Designing a minibinder against a Herbaspirillum NlpC/P60 protein

A protein surface that mixes charged side chains, apolar groups and exposed backbone poses a problem of chemical compromise. A binder must cover enough of it to displace water, while compensating every polar group that it buries. The target here, an NlpC/P60 domain-containing protein from Herbaspirillum, offers such a surface.

The target sequence, which may be one domain of the protein, is: MSRLRELNRYVGRRYDPASFDCADLAVLLQRDLFGKKIVMPTHRARRLAPAAAIERYRAELGRPIERHEIQDGDVVLICSDFIHIGTLFHVNGAWCVLHNSRSLGGVWLHRLSDLPALNLFIEGYYRWN

The starting design, a 63-residue minibinder, is: MSIFITFEVPKENADKVQKLITKIIKSPEGKKLIHLAMMQVVDDDGDGEDVRILVYVKLKKKR

Here is the predicted structure of the unmutated complex.
Amino acid sequence: MSRLRELNRYVGRRYDPASFDCADLAVLLQRDLFGKKIVMPTHRARRLAPAAAIERYRAELGRPIERHEIQDGDVVLICSDFIHIGTLFHVNGAWCVLHNSRSLGGVWLHRLSDLPALNLFIEGYYRWN
Amino acid sequence: MSIFITFEVPKENADKVQKLITKIIKSPEGKKLIHLAMMQVVDDDGDGEDVRILVYVKLKKKR
Repeated sequence: MSRLRELNRYVGRRYDPASFDCADLAVLLQRDLFGKKIVMPTHRARRLAPAAAIERYRAELGRPIERHEIQDGDVVLICSDFIHIGTLFHVNGAWCVLHNSRSLGGVWLHRLSDLPALNLFIEGYYRWN
Repeated sequence: MSIFITFEVPKENADKVQKLITKIIKSPEGKKLIHLAMMQVVDDDGDGEDVRILVYVKLKKKR
């Protein structure tokens, strides 16, 4: 079955700071698509300044990995006016991020190569424990 | 101010609706008012008659 059709079921869900932020999507995807339970303290990172938020995410994500090591289900940490995480998928010959973006109002599937045009910049890649 | 809209349209109309929305966004009036626009077409069922067109628009702040 097409991976794209599985991912499209999440696209368009609206961002909600109280009930459905970037970490909530990451938890949901790991459970639904990989059968894996991860825990993130979603509410604490939302209130931090960008530099502190990056430090908090780095402490709570899995091990850092290099771009050439990424696999489906790995994490990308994205920096902009807001700091958030997304989940990586190889789709139709390109690496994409499925992410719930506060700045974009909800869940989108974007090619990594398209992120700079949206003022979204990759800090690094991580693998869940 | 931002606007998030979902259109459910027949698959055969999706291209025309996308083109119409793009024309509005890229118009002189659209360029004056819009800070950021994002659009995706989503086919949830694959064999259904309809698709979703998702549109997110963030308007420029008044200065």

All structures and changes in binding described here are computational predictions, and none is an experimental observation. In each round a script alters the current lead, which is replaced only if the variant improves on it.

Round 1 tries Y56F, in the binder's third strand, and predicted binding is about the same. The change removes a hydroxyl and keeps the aromatic ring. Neither the starting design nor the variant can be placed reliably on the target, so there are no contacts to compare.

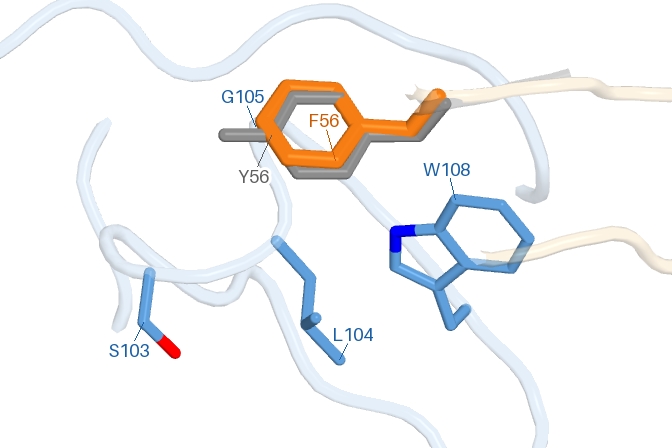
Y56F is shown with target Leu104, Gly105 and Trp108, the old side chain in gray, the new one in orange and target residues in blue. These views use one predicted model apiece and draw its polar contacts as dashes; the text follows the consensus of the predictions, so the two can differ.

In round 2, D43E also leaves the prediction level. This loop residue keeps its negative charge and gains a methylene, but the binder's placement remains uncertain.

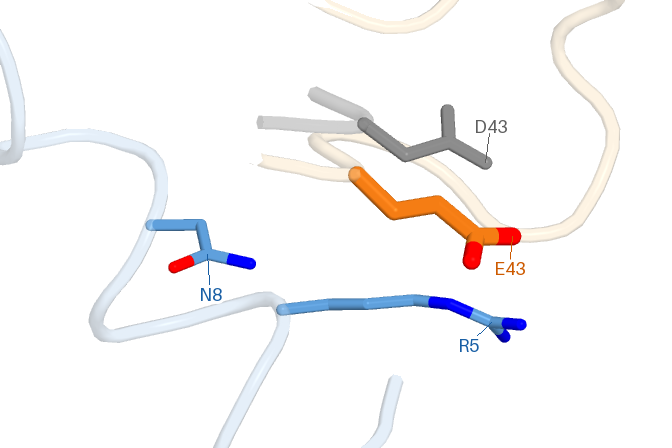
D43E is shown with target Arg5 and Asn8.

Round 3 makes R52Q, which gives a poorer predicted binder. A long cationic side chain in the third strand becomes a neutral amide. With neither design reliably positioned, contacts cannot explain the loss.

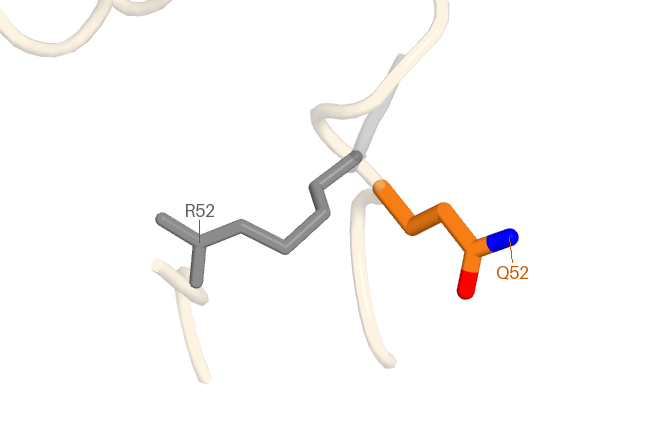
R52Q is shown with no target residue near enough to draw.

With Q40Y, round 4 comes out behind in the prediction. An amide in the second strand gives way to a bulky phenol, still without a defined binding mode. The starting design remains the current lead.

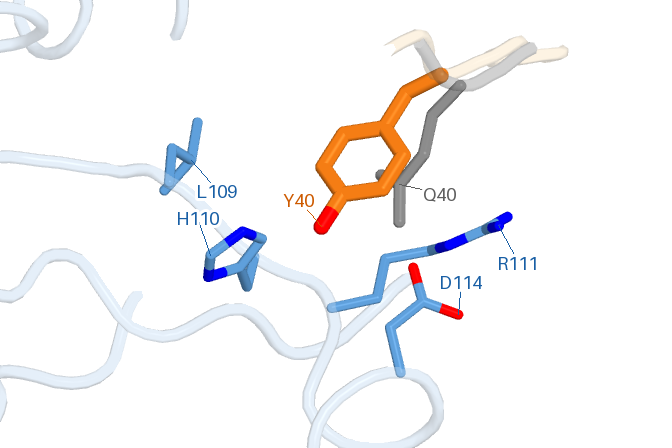
Q40Y is shown with target Leu109, His110, Arg111 and Asp114.

Round 5 introduces L54V, and the variant is a better predicted binder that becomes the current lead. The binder now has a defined position, in which Val54, in the third strand, rests against target Gly12 and Trp108. Valine is shorter than leucine and its β-branching favors strands, so it may both steady the sheet and let it approach the target more closely.

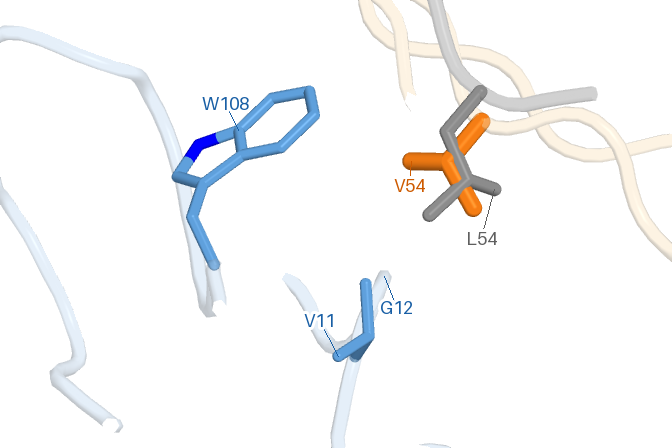
L54V is shown with target Val11, Gly12 and Trp108.

In round 6, M38A+G46E makes little difference to the prediction and is not kept. Binder Met38, in the second strand, lies against target Trp108, His110 and Leu118, whereas alanine reaches only Trp108. In the binder's loop, Gly46 grazes target Arg5 and glutamate makes fuller contact. A loss and a gain may cancel, or both may be small.

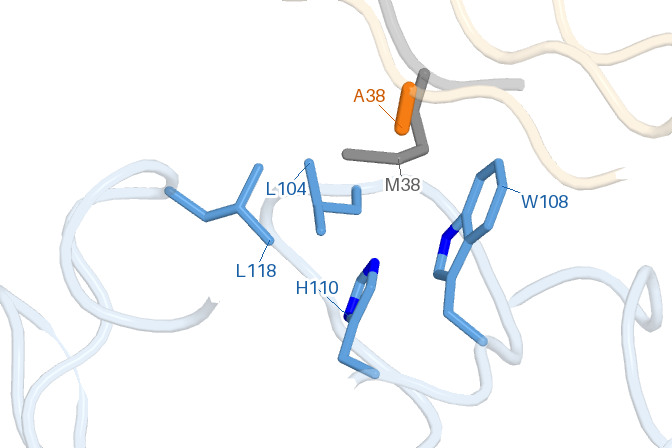
M38A is shown with target Leu104, Trp108, His110 and Leu118.

Round 7 tests D43N+Y56D, a far poorer predicted binder. In the current lead, Asp43 forms a salt bridge with target Arg5 and a backbone hydrogen bond to Asn8, while binder Tyr56 covers target Leu104, Gly105 and Trp108. The variant has no dependable placement. Neutralizing the salt bridge could be responsible, as could putting a carboxylate on an apolar patch.

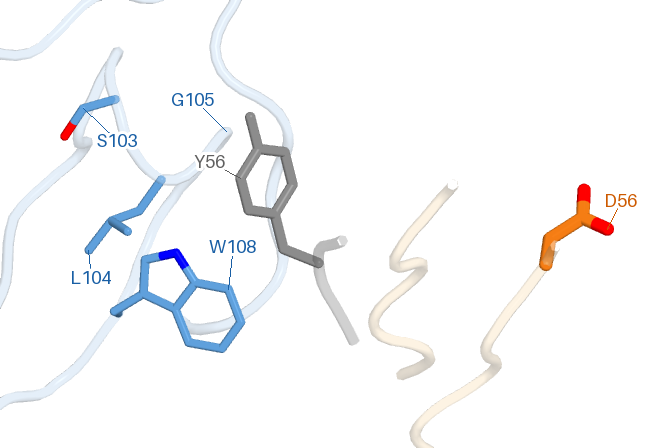
Y56D is shown with target Leu104, Gly105 and Trp108.

M38F, in round 8, comes out far behind in the prediction. The binder's methionine fits against target Trp108, His110 and Leu118, but with phenylalanine the complex is no longer well defined. Both residues are hydrophobic, which suggests a problem of shape: a rigid ring may not fit where a flexible chain does.

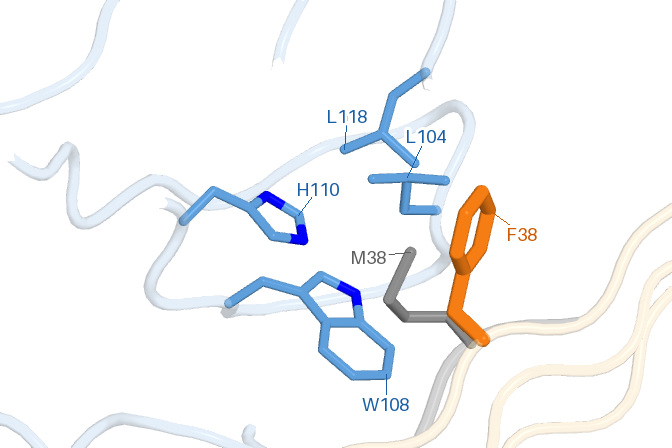
M38F is shown with target Leu104, Trp108, His110 and Leu118.

Round 9 makes T6Q, which comes out ahead in the prediction and is carried forward. Thr6, in the binder's first strand, only brushes target Gly12, whereas glutamine forms a hydrogen bond to its backbone. Glycine leaves the main chain accessible, and the longer side chain appears to supply the reach needed to use it.

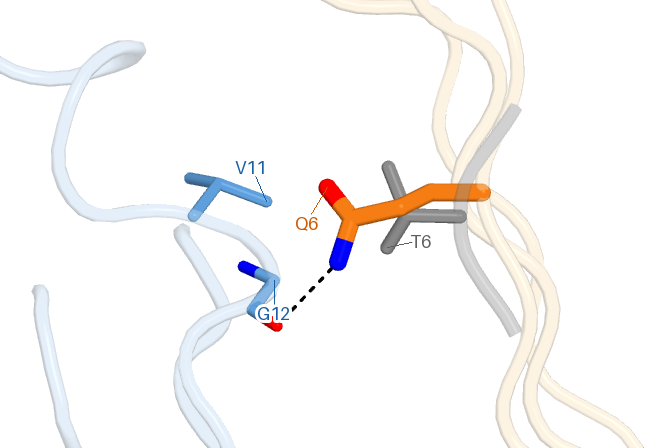
T6Q is shown with target Val11 and Gly12.

In round 10, F4N+Y56V yields a much poorer predicted binder. Phe4, in the binder's first strand, lies across target Gly12, Arg14, Gly105, Gly106 and Trp108, with a backbone hydrogen bond to Arg14. Binder Tyr56 covers the adjoining patch around target Leu104. Removing both rings leaves no reliable placement, probably because much buried surface is lost, although their shares cannot be separated.

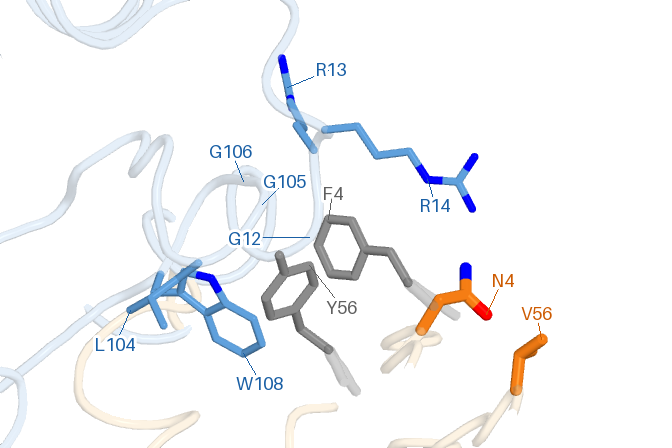
F4N+Y56V is shown with target Gly12, Arg14, Leu104, Gly105 and Trp108.

Round 11 tries M38D, which falls behind in the prediction. Aspartate keeps the contacts with target Trp108, His110 and Leu118 and adds a hydrogen bond to His110, but loses the contact that methionine makes with Leu104 in the current lead. In this background, the new bond may not repay the cost of stripping water from a charge among apolar neighbors.

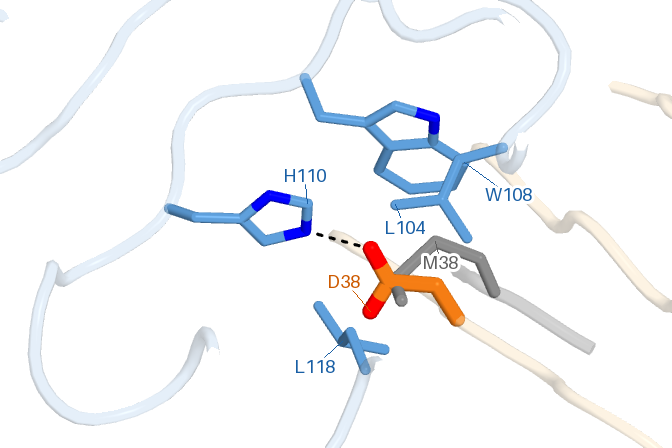
M38D is shown with target Leu104, Trp108, His110 and Leu118.

Round 12 returns to Y56F, and the prediction is essentially unchanged, so tyrosine stays. Both rings sit against target Leu104, Gly105 and Trp108. The aromatic surface therefore seems to do the work, with little help from the hydroxyl.

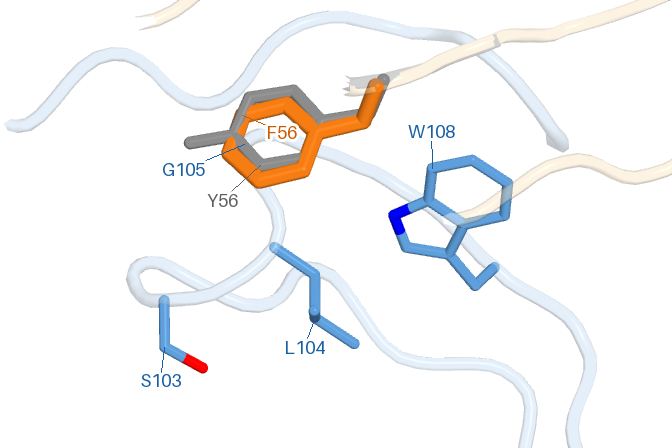
Y56F is shown with target Ser103, Leu104, Gly105 and Trp108.

In round 13, V42R+V54L+L59D comes out far behind in the prediction. Val42, in the binder's second strand, contacts target Asn8 and Val11, and binder Val54 contacts Gly12 and Trp108, while Leu59 in the third strand has no lasting partner on the target. The variant cannot be placed reliably. Reversing the gain of round 5 is a plausible cause, but either new charge could contribute.

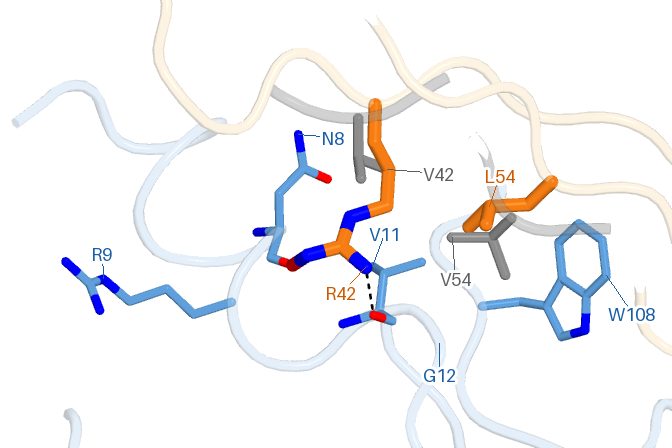
V42R+V54L is shown with target Asn8, Val11, Gly12 and Trp108.

Round 14 combines F4L+M39Q and produces a far poorer predicted binder. Binder Phe4 spans the surface around target Gly12 and Trp108, whereas Met39, in the second strand, only skims Trp108. The variant loses its defined position. Leucine may be a poor substitute for a flat ring against glycine-rich backbone, though the glutamine's effect is not isolated.

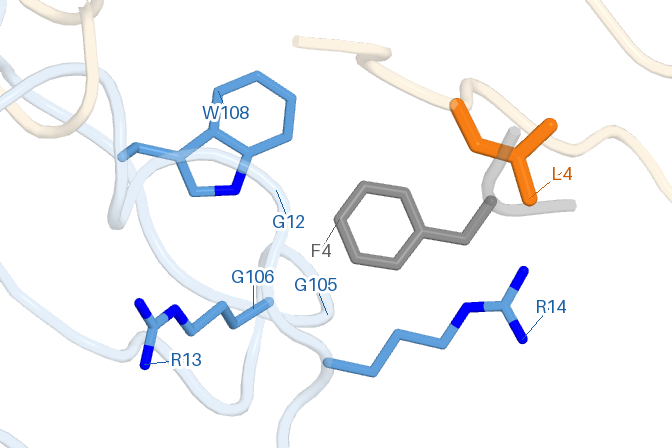
F4L is shown with target Gly12, Arg14, Gly105, Gly106 and Trp108.

D43Q+G46Y, in round 15, is a poorer predicted binder. Binder Gln43 keeps the backbone hydrogen bond to target Asn8 but loses the salt bridge with Arg5, and Tyr46 makes only the marginal contact with Arg5 that glycine did. The missing charge pair is the likeliest explanation.

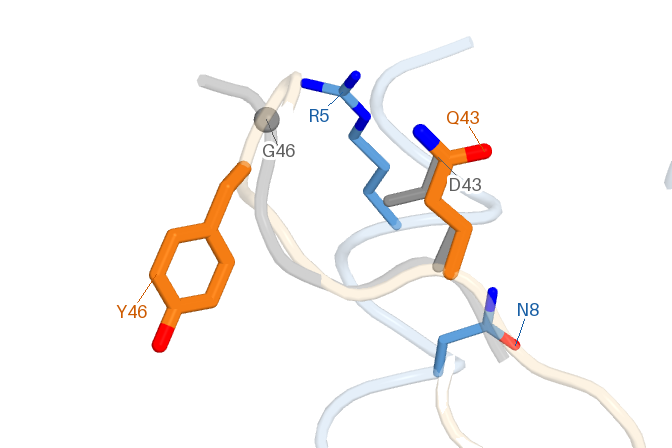
D43Q+G46Y is shown with target Arg5 and Asn8.

Round 16 tests V42A, which lands far behind in the prediction. The binder's valine sits against target Asn8 and Val11, and with alanine the placement becomes uncertain. In this background the binder seems to depend on valine's bulk or its preference for strands.

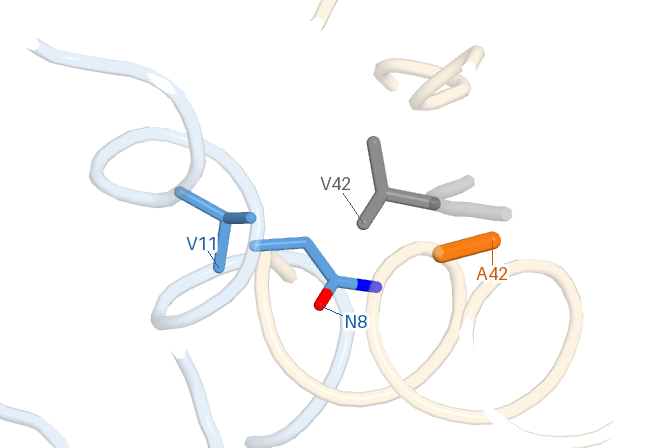
V42A is shown with target Asn8 and Val11.

In round 17, K31R+G46E gives a better predicted binder, which becomes the current lead. Position 31, in the binder's second helix, makes no persistent target contact as either residue. Binder Glu46 reaches target Met1, where glycine only grazed Arg5. Extra negative charge may suit this arginine-bearing end of the target, but G46E brought no net gain alongside M38A, and neither change can be credited alone.

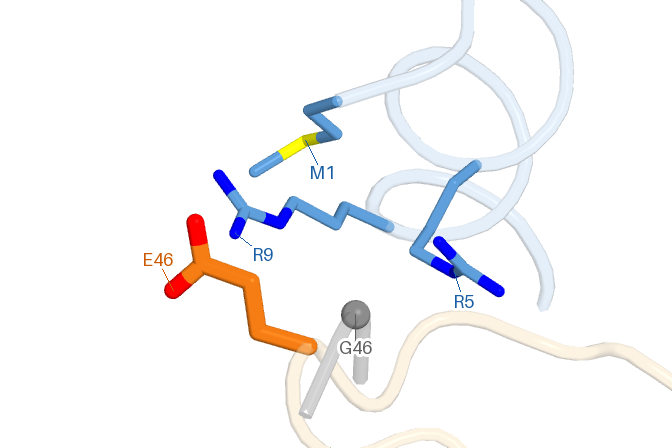
G46E is shown with target Met1, Arg5 and Arg9.

Round 18 makes M38D+V42A+Y56F, which comes out ahead in the prediction, and all three changes are kept. Binder Asp38 gives up target Leu104, stays against Trp108 and Leu118, and hydrogen-bonds to His110. Ala42 retains valine's contacts with target Asn8 and Val11, while Phe56 holds target Leu104 and Trp108 but leaves Gly105. Elsewhere, binder Leu36 moves from target Leu104 to Leu118, and binder Gln40 gains target Val11.

Tried singly on an earlier lead, two of these changes were harmful and the third was neutral. The shifted contacts suggest that the sheet settles slightly differently, accommodating the two shorter side chains together. The changes from round 17 may also help.

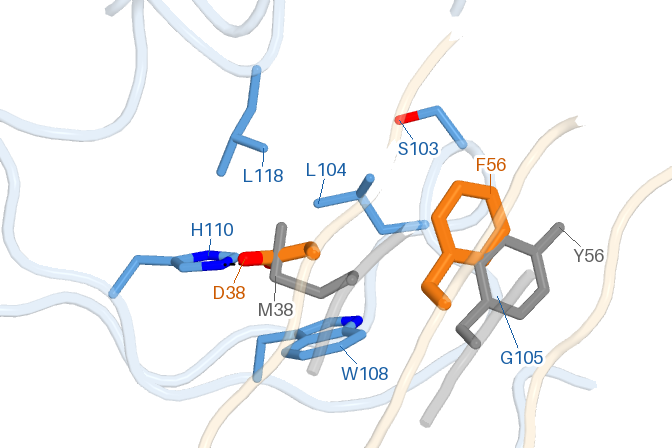
M38D+Y56F is shown with target Leu104, Trp108, His110 and Leu118.

In round 19, D15Q+H35E+M39V draws level in the prediction and is not adopted. Binder positions 15, in the first helix, and 35, in the second strand, have no stable target contact before or after, and Val39 skims target Trp108 as methionine did. Binder Leu36 and Phe56 regain target Leu104 and Gly105, respectively, while Gln40 loses target Val11, with no evident net effect.

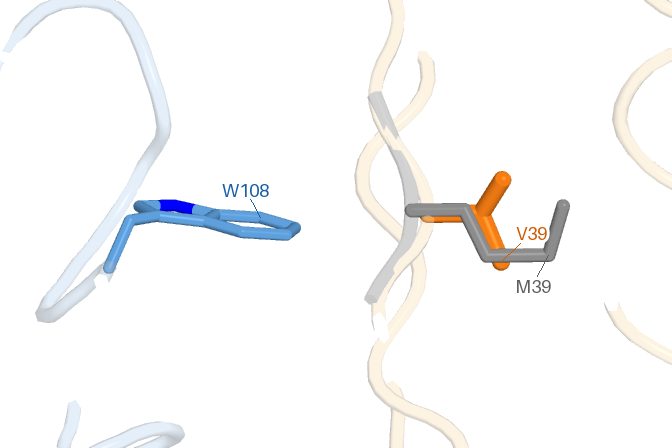
M39V is shown with target Trp108.

The best design overall is that of round 18, which carries T6Q+K31R+M38D+V42A+G46E+L54V+Y56F. It is a far better predicted binder than the start, and its interface is modelled with confidence.

Its sequence is: MSIFIQFEVPKENADKVQKLITKIIKSPEGRKLIHLADMQVADDDEDGEDVRIVVFVKLKKKR

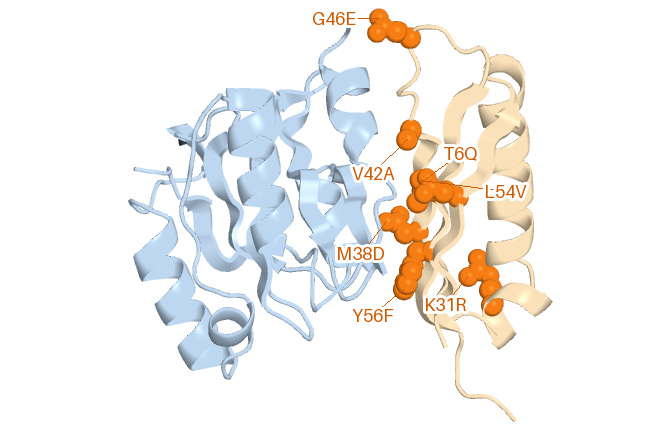
The final complex is shown with the target in pale blue, the binder in pale orange and side chains that differ from the start as orange spheres.

For this target, the predictions favor a sheet that covers Trp108 and the nearby glycines with well-fitted apolar side chains: phenylalanine at binder position 4, valine rather than leucine at 54, and either phenylalanine or tyrosine at 56. Around this center, long polar side chains bond to the target's backbone, with binder Gln6 reaching Gly12, Gln40 reaching Leu109, and Arg52 reaching Asn8 and Val11. An acidic binder loop is favored beside target Arg5, which pairs with Asp43 and, in the final model, also contacts Glu46. Binder Lys11 places a like charge near that arginine, a possible liability that remains untested.

The predictions disfavor phenylalanine at binder position 38, tyrosine at 40 and glutamine at 52, along with the combinations that remove a ring at 4 or 56 or the charge at 43. Positions 38 and 42 are best chosen together: methionine and valine serve well, whereas aspartate and alanine are favored only jointly, in a design that also carries Arg31, Glu46 and Phe56.